# Fitting an antibody Fv to the helical face of an ABM domain

A helical surface that mixes small nonpolar residues with long charged ones poses an awkward problem: a binder must cover the former without burying the latter unpartnered. This site, on an ABM domain-containing protein from Rhodobacterales, was such a surface. All structures and binding effects described here were computed, not measured.

Target sequence: MSYVTITTWEIEDGIDYDIFLRAIEEKRLPALKGFGASRVTVIRTSNRTSAAITEWPDKATRDAAELKIDEVRRSVHKEDRTRMTGEMKGQIVADV

Starting Fv: VH: QVQLVQSGAEVKKPGASVKVSCKASGYTFTDFFINWVRQATGQGLEWMGWIFPGIGITGYAQKFQGRVTMTRNTSISTAYMELSSLRSEDTAVYYCAREVTGPSVYVLGYWGQGTTVTVSS VL: QSVLTQPPSVSAAPGQKVTISCSGSSSNIGSNPVSWYQQLPGTAPKLLIYDNNKRPSGIPDRFSGSKSGTSATLGITGLQTGDEADYYCGTRPDEDSLDGVFGGGTKLTVL

Predicted structure:
């Protein structure tokens, strides 16, 4: 059964959302795909906030990637100055 | 099948730099960490650092911080390790190795053949 | 000197059993999976054991691994002259790092 991580992010004052978007497209998304994510969707929730919805084939695949995900987050934070404000994880129990 | 093929032996003088290449095949190069490990003659394995080729981020052992640079060229599936300010104690065989991924394991399952670097006057 | 301590050498006769120990700490072996590597003379290391006790495809079952507390053990039964090699344990230095660390190595002589 597929597994999902939902993360929420805030962009530091004075940082352009387009800097964050570039980091998403060039670094965060390619890394997650490489770690085994099956789909990643990023939405803009305000001028300074975003959410990422990451689908994984299973929980084991996501858990094996945990340290790598943490390292990517630390590295990219130096460039786009975003911080994670929340995280939810769970198994998909119904969809269409 | 996964293969890592390294560049040939190098002889360098103290103070010079060396850049060792590691060409990967048989897998998606951008998806897996590459580690560099060296071994001086008659000595044990010494971990040097890693690179994640997908986005080019690196982590270096403290001993090599400031002297080592790990890079890659994704268009030719090749990783590089450059060591500067060479000293005689840097004489060693340098290996690239790819991790094996799994739920609970970060281990070096695939190794290059090694590149001998000799530093002598 | 490695933070993972291995005996410098061990020896045994063909057909016998040998064990190779690897001692660490709570932050490394105690918190992380242990791997073992075989290095035959003049060759690159080869992964022998991962995740404490699992064998990659192609490694015979006379090679075994275990972990207890802050120590790990490689067991080799039915020793063959071709097992004469250096053996290294490896793990991470702490549970939050992608870094590697190796034991100092153990030379196995088959007499």
């Amino acid at each position: 059964m597929s597994y999902v991580t939902i993360t929420t992010w805030e962009i530091e004052d004075g940082i352009d959302y387009d800097i964050f978007l570039r980091a998403i497209e060039e670094k965060r998304l390619p890394a997650l795909k490489g770690f085994g994510a099956s789909r990643v969707t990023v939405i803009r929730t305000s001028n300074r906030t975003s959410a990422a919805i990451t689908e994984w084939p299973d929980k084991a695949t996501r858990d094996a990637a945990e340290l790598k995900i943490d390292e990517v987050r630390r590295s990219v934070h130096k460039e786009d100055r975003t911080r994670m404000t929340g995280e939810m994880k769970g198994q998909i129990v119904a969809d269409v | 099948q996964v293969q890592l093929v390294q560049s040939g032996a190098e002889v360098k003088k103290p103070g010079a730099s060396v850049k060792v290449s590691c060409k990967a095949s048989g897998y998606t190069f951008t998806d897996f960490f590459i580690n560099w490990v060296r071994q001086a003659t008659g000595q044990g394995l010494e971990w040097m650092g890693w690179i994640f080729p997908g986005i080019g981020i690196t982590g270096y052992a403290q001993k090599f911080q400031g002297r080592v640079t790990m890079t890659r060229n994704t268009s030719i599936s090749t990783a590089y390790m450059e060591l500067s300010s060479l000293r005689s104690e840097d004489t060693a065989v340098y290996y690239c190795a790819r991790e094996v991924t799994g739920p609970s394991v970060y281990v070096l399952g695939y190794w290059g053949q090694g590149t001998t670097v000799t530093v002598s006057s | 000197q490695s933070v993972l301590t291995q005996p410098p050498s061990v020896s045994a006769a063909p057909g016998q059993k040998v064990t190779i120990s690897c001692s660490g700490s709570s932050s490394n072996i105690g918190s992380n999976p242990v791997s073992w590597y075989q290095q035959l003379p003049g060759t690159a290391p080869k992964l022998l054991i991962y995740d404490n006790n699992k064998r990659p495809s192609g490694i015979p079952d006379r090679f075994s691994g275990s972990k207890s507390g802050t120590s790990a053990t490689l067991g080799i039964t039915g020793l063959q002259t071709g097992d004469e090699a250096d053996y290294y344990c490896g793990t991470r230095p702490d549970e939050d790092s992608l870094d590697g660390v190796f034991g100092g190595g153990t030379k196995l002589t088959v007499l």

Numbering is sequential along each chain and follows no antibody scheme. At the start, heavy-chain CDR-H2 lay across target Lys27, Ala31, Phe35, Glu71, Val72 and Ser75. Target Lys68 formed a salt bridge with heavy-chain Glu99 and was flanked by heavy-chain Phe33 and light-chain Leu98. Each trial was compared with the best design so far, called the reference.

## Heavy-chain CDR-H3 and CDR-H2

Against the starting reference, heavy-chain P103Q ranked about equally for predicted binding. The CDR-H3 proline had grazed target Ala60 and Ala64, and the glutamine merely brushed Lys68. Neither was much engaged, and the replacement was not kept.

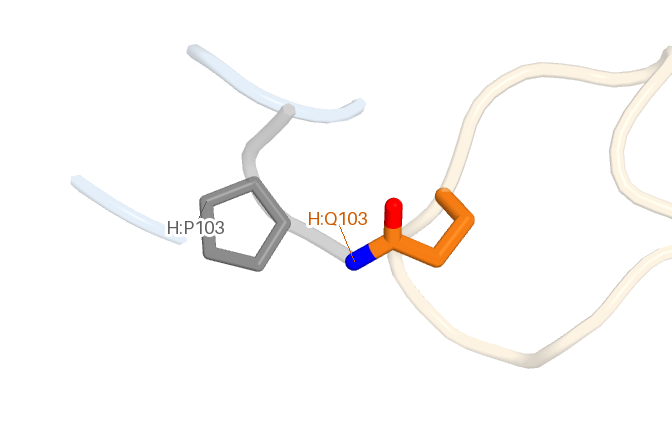
Heavy-chain P103Q, with the old binder overlaid on the new pose, the old side chain gray and the new orange; target residues, blue in close-ups, are too distant to appear. The close-ups each come from a single predicted structure, whose polar contacts are dashed; some don't hold up in repeat predictions, and the text doesn't count them.

Heavy-chain F52Y gave a far tighter predicted binder. Both rings rested on target Ala31 and Phe35, while heavy-chain Asp31 lost its contact with target Gly34. Tyrosine adds a hydroxyl, but no hydrogen bond to the target emerged, so the contacts left the gain unexplained. This became the reference.

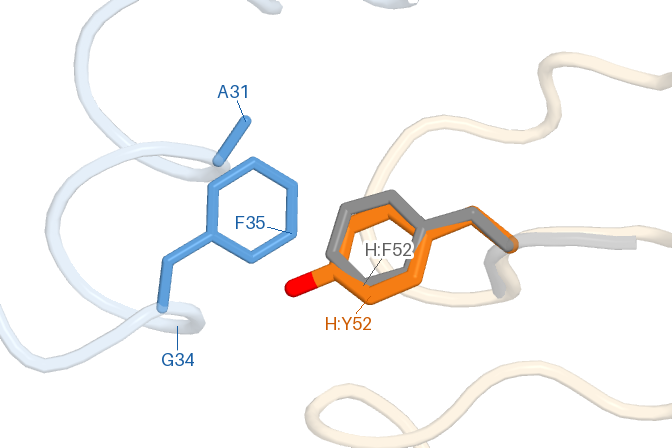
Heavy-chain F52Y beside target Ala31, Gly34 and Phe35.

The sequence containing heavy-chain Y52T was predicted to bind far more loosely. It could not be placed reliably on the target. Threonine retains a hydroxyl but was probably too short to cover target Ala31 and Phe35 as the ring had, and tyrosine stayed.

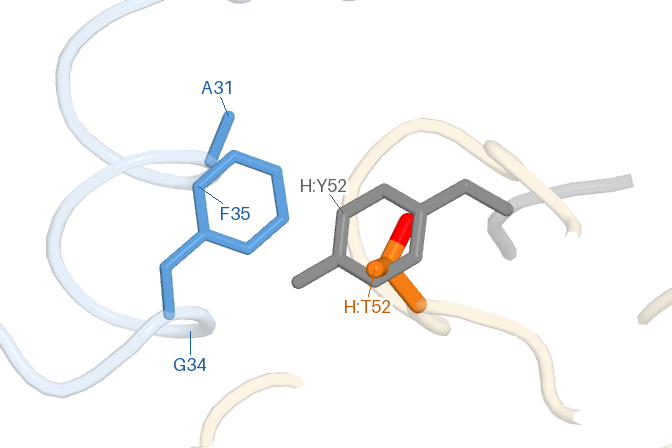
Heavy-chain Y52T with target Ala31, Gly34 and Phe35.

## CDR-L3 and CDR-H2 along the Lys68 helix

Set against the reference, light-chain R92M/L98W ranked far lower for predicted binding. Both original residues had contacted target Leu67, with the leucine also reaching Lys68 and Glu71. The variant had no dependable binding geometry. A bulky indole may have crowded the helix, though losing the arginine could also have mattered.

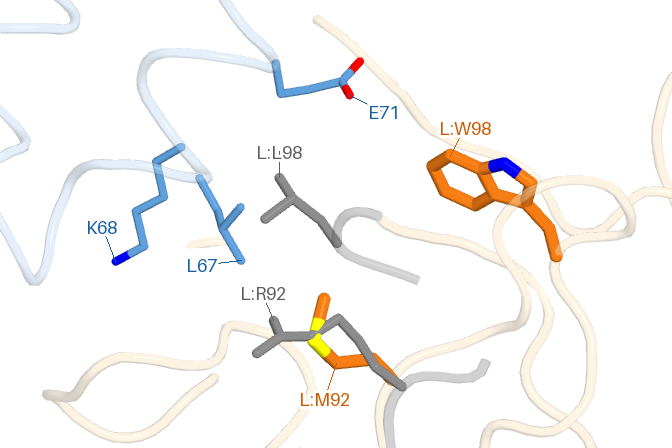
Light-chain R92M/L98W, overlaid on the earlier pose, near target Leu67, Lys68 and Glu71.

Heavy-chain I57V with light-chain E95S/D96G/L98I produced a far looser binder in the calculation. In the reference, heavy-chain Ile57 lay against target Val72 and Ser75, and the backbone of light-chain Asp96 hydrogen-bonded to target Arg74. Trimming the first and making the second flexible might each have hurt, but with four replacements and no trustworthy complex, the cause stayed open.

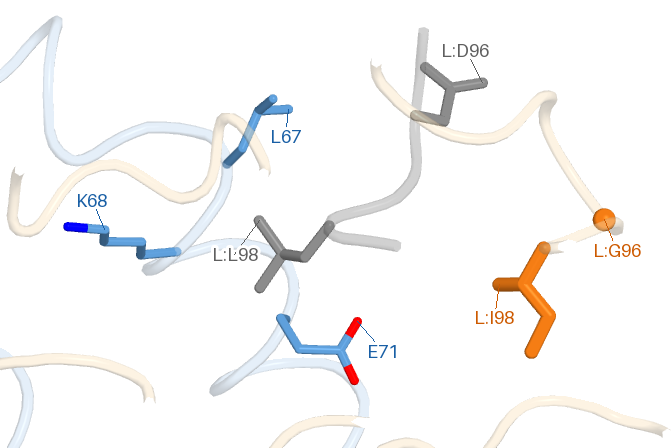
Light-chain D96G/L98I, overlaid on the earlier pose, with target Leu67, Lys68 and Glu71.

With heavy-chain Y52F and light-chain L98I, the Fv was expected to bind far more loosely. Phenylalanine still covered target Ala31 and Phe35. Isoleucine kept target Leu67 and Glu71 but lost Lys68, which also lost its hydrogen bond to the heavy-chain Gly102 backbone. Undoing the earlier tyrosine gain might have been enough by itself, leaving the isoleucine's share unknown.

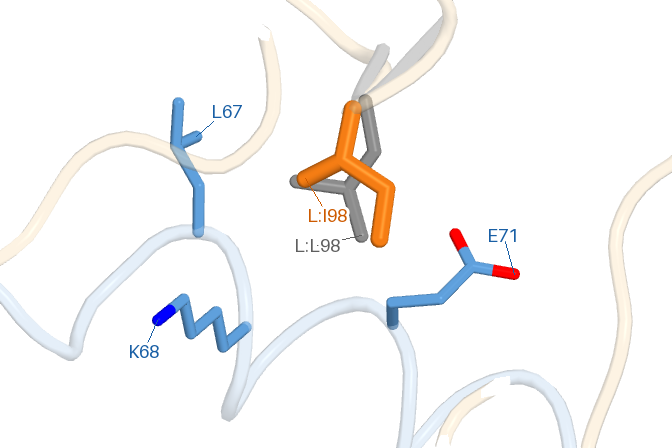
Light-chain L98I beside target Leu67, Lys68 and Glu71.

Light-chain L98F alone ranked far below the reference for predicted binding. Where leucine had fitted against target Leu67, Lys68 and Glu71, phenylalanine yielded no reliable arrangement. Hydrophobicity was apparently insufficient, and a rigid ring probably had the wrong shape. Leucine was retained.

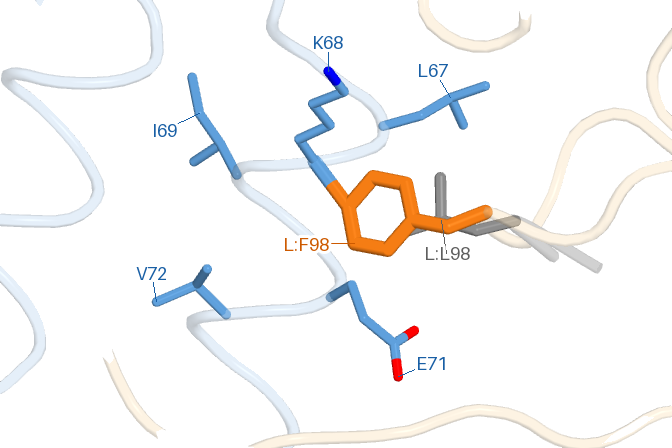
Light-chain L98F among target Leu67, Lys68, Ile69, Glu71 and Val72.

## The CDR-H3 tip and the rim of the site

Heavy-chain G102P/P103Q made a far tighter predicted binder and became the reference. Position 102 kept its backbone hydrogen bond to target Lys68. Whereas heavy-chain Pro103 had rested only on target Ala64, glutamine contacted Phe35, Thr61, Ala64 and Ala65 and hydrogen-bonded to the Phe35 backbone. The heavy-chain Ser104 backbone also bonded to target Lys68, and heavy-chain Val105 met target Leu67.

P103Q alone had been neutral in the starting design, which suggested that moving the proline one place earlier reshaped the loop. Proline restricts the backbone far more than glycine does and may have held the tip against the target.

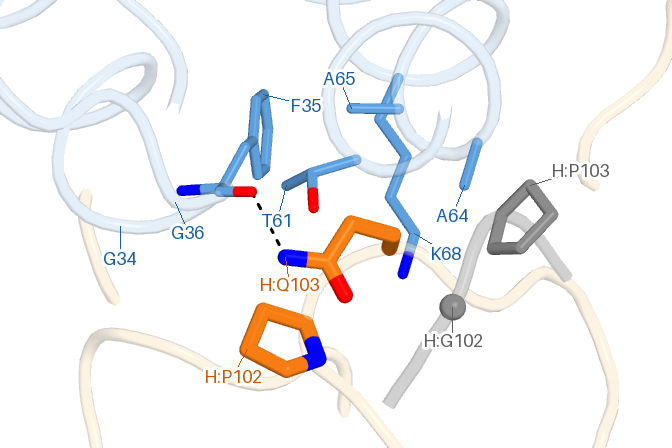
Heavy-chain G102P/P103Q, with the old binder overlaid on the new pose, near target Phe35, Thr61, Ala64, Ala65 and Lys68.

The sequence carrying heavy-chain I57H and light-chain R92E was computed to bind far more loosely. The isoleucine had covered target Val72 and Ser75, while the arginine by now only skimmed Leu67. No credible complex emerged, and either the more polar histidine or the charge reversal could have been responsible.

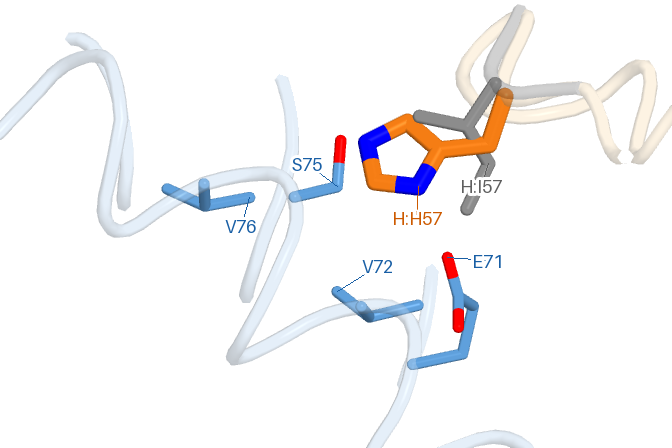
Heavy-chain I57H, overlaid on the earlier pose, with target Glu71, Val72, Ser75 and Val76.

Compared with the reference, heavy-chain D31T/G54L/I55L with light-chain D96K ranked higher for predicted binding. In the heavy chain, Thr31 settled onto target Gly34, Leu54 reached target Pro30 and Ala31 where glycine had made no lasting contact, and Leu55 kept target Lys27 and Val72. Heavy-chain Tyr52 also gained target Val72, while light-chain position 96 stayed peripheral.

Some packing was lost: heavy-chain Ile57 and Val105 left target Val72 and Leu67, respectively, and light-chain Leu98 left target Lys68. The added nonpolar cover from heavy-chain Leu54 was a plausible source of the gain, but no replacement was isolated. All four passed into the new reference.

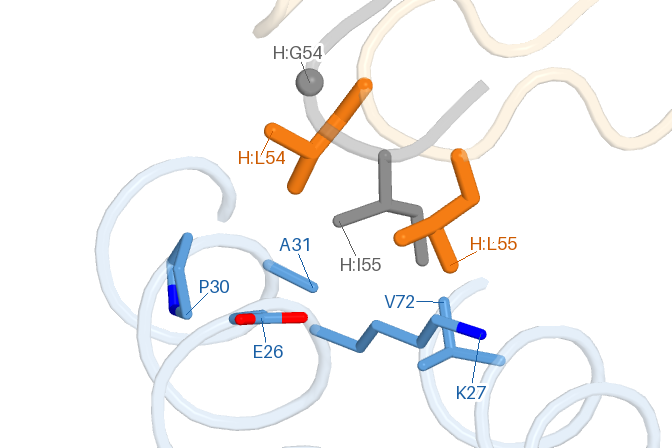
Heavy-chain G54L/I55L with target Glu26, Lys27, Pro30, Ala31 and Val72.

## Around target Phe35 and Lys68

Heavy-chain Q103T gave a binder predicted to be about as tight as the reference. Threonine lost the hydrogen bond to the target Phe35 backbone but still lay against Phe35, Ala64 and Ala65. Target Lys68 exchanged its contact with heavy-chain Val105 for one with light-chain Leu98. Packing therefore seemed to matter more than that hydrogen bond. Glutamine stayed.

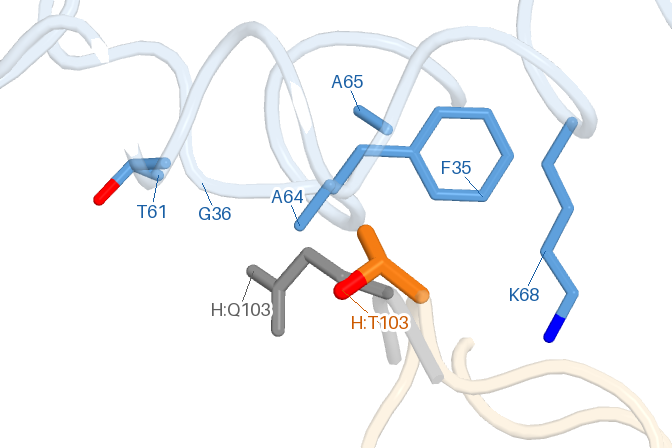
Heavy-chain Q103T near target Phe35, Thr61, Ala64 and Ala65.

The Fv containing heavy-chain F33Q was predicted to bind more loosely. Glutamine still touched target Lys68 from CDR-H1, but the lysine's salt bridge with heavy-chain Glu99 disappeared, and heavy-chain Tyr52 left target Ala31. The ring may have braced the lysine's flexible stem, positioning its charge for pairing.

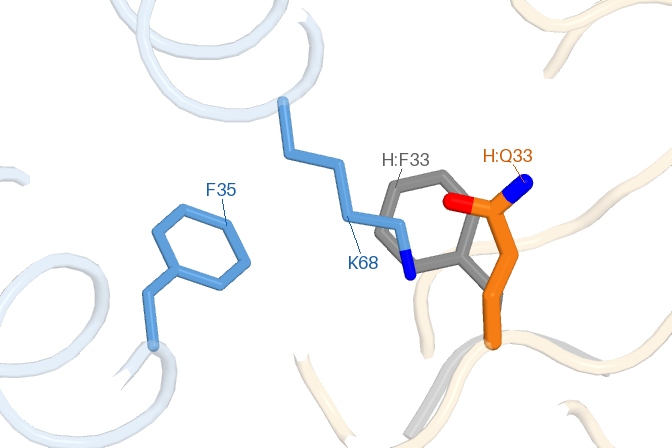
Heavy-chain F33Q beside target Phe35 and Lys68.

Heavy-chain P102Y/Q103P/S104D with light-chain K96F ranked far lower than the reference for computed binding. The CDR-H3 tip lost its hydrogen bonds to target Lys68 and Phe35 and only grazed Thr61 and Ala64. Light-chain position 96 remained marginal, so the disengaged tip was the likelier cause, and new packing elsewhere did not compensate.

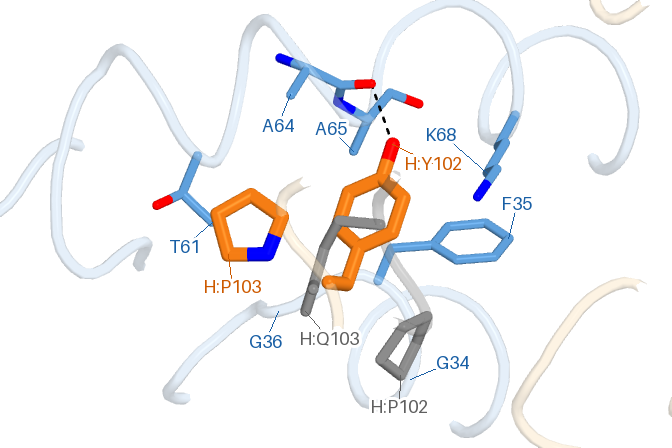
Heavy-chain P102Y/Q103P, with the old binder overlaid on the new pose, near target Phe35, Thr61, Ala64 and Lys68.

Heavy-chain P102D resulted in a far looser predicted binder. Aspartate preserved the backbone hydrogen bond to target Lys68 but gave up the contact with Phe35. Neighbouring heavy-chain Gln103 lost its hold on target Phe35 and Ala64. A carboxylate probably suited this aromatic neighbourhood poorly, and it lacked proline's backbone restraint.

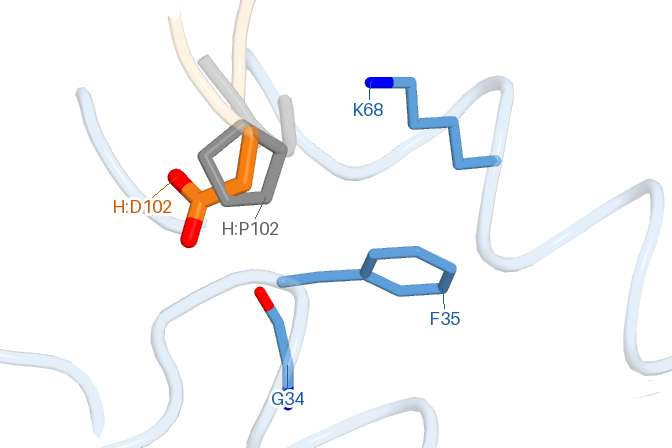
Heavy-chain P102D with target Gly34, Phe35 and Lys68.

With heavy-chain P102L, modelled binding was far looser. Leucine kept the contact with target Phe35 but lost the backbone bond to Lys68, while heavy-chain Gln103 left target Phe35 and Ala65 and hydrogen-bonded to Thr61. Since both a charged and a nonpolar replacement disturbed the neighbouring residue, proline's contribution was probably loop shape as well as packing.

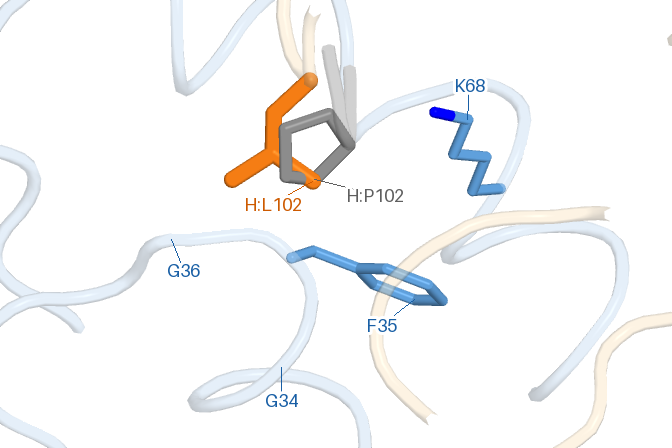
Heavy-chain P102L, with the old binder overlaid on the new pose, near target Gly34, Phe35, Gly36 and Lys68.

Benchmarked against the reference, heavy-chain T31D/Y52F/L54G/Q103P ranked far lower for predicted binding. These returns to the starting residues removed the contacts of position 52 with target Val72 and of position 54 with target Pro30 and Ala31. Heavy-chain Pro103 scarcely reached the target, and the Pro102 and Ser104 backbones both released target Lys68. Proline at 102 thus did not secure the loop in every setting, although the loss could not be assigned to one replacement.

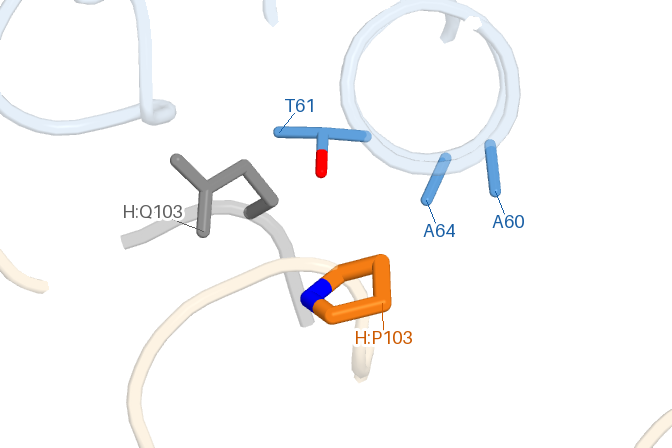
Heavy-chain Q103P, with the old binder overlaid on the new pose, near target Ala60, Thr61 and Ala64.

Heavy-chain Y52W with light-chain K96Y gave a binder expected to be far looser than the reference. Tryptophan retained target Ala31, Phe35 and Val72, and the light-chain tyrosine, like the lysine, only brushed target Leu67. Heavy-chain Ile57 and Pro102 even gained contacts with target Glu71 and Gly34, respectively. The contacts did not explain the drop, and neither replacement was kept.

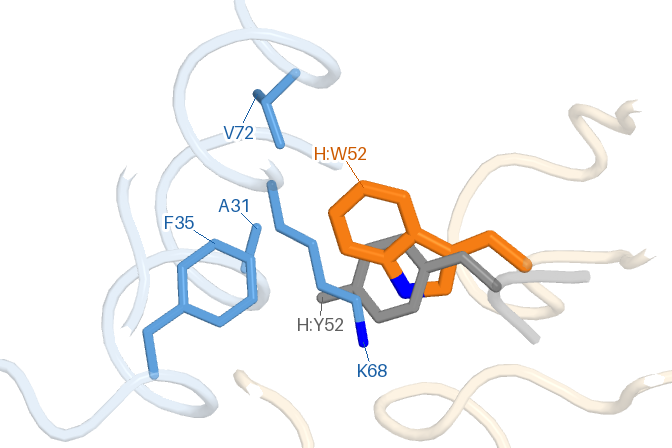
Heavy-chain Y52W among target Ala31, Phe35, Lys68 and Val72.

## The whole interface

The best design carried heavy-chain D31T/F52Y/G54L/I55L/G102P/P103Q and light-chain D96K. It ranked far above the start for predicted binding, and its interface was modelled with confidence.

Final Fv: VH: QVQLVQSGAEVKKPGASVKVSCKASGYTFTTFFINWVRQATGQGLEWMGWIYPLLGITGYAQKFQGRVTMTRNTSISTAYMELSSLRSEDTAVYYCAREVTPQSVYVLGYWGQGTTVTVSS VL: QSVLTQPPSVSAAPGQKVTISCSGSSSNIGSNPVSWYQQLPGTAPKLLIYDNNKRPSGIPDRFSGSKSGTSATLGITGLQTGDEADYYCGTRPDEKSLDGVFGGGTKLTVL

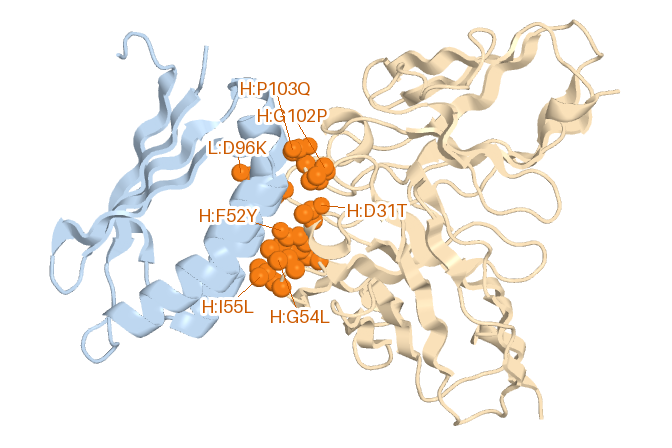
The whole final complex, with the target pale blue, the binder pale orange and side chains that differ from the start as orange spheres.

The predictions favored nonpolar cover over target Pro30, Ala31, Phe35 and Val72, with polar partners gathered around Lys68. In the heavy chain, that meant tyrosine at 52, proline at 102, and a residue at 103 able to lie against target Phe35, Ala64 and Ala65, as both glutamine and threonine did. Heavy-chain leucines at 54 and 55 belonged to a favorable combination, though neither was tested alone. Target Lys68 was best served by heavy-chain Phe33 alongside it, Glu99 pairing its charge, and hydrogen bonds from the CDR-H3 backbone. Leucine was preferred at light-chain 98, against target Leu67 and Glu71.

The predictions disfavored phenylalanine or threonine at heavy-chain 52, glutamine at 33, aspartate or leucine at 102, and an aromatic ring at light-chain 98. Tryptophan at heavy-chain 52, a return to proline at 103, and replacements at heavy-chain 57 or light-chain 92 fared poorly too, but were tried only in combinations, so the case against them was weaker.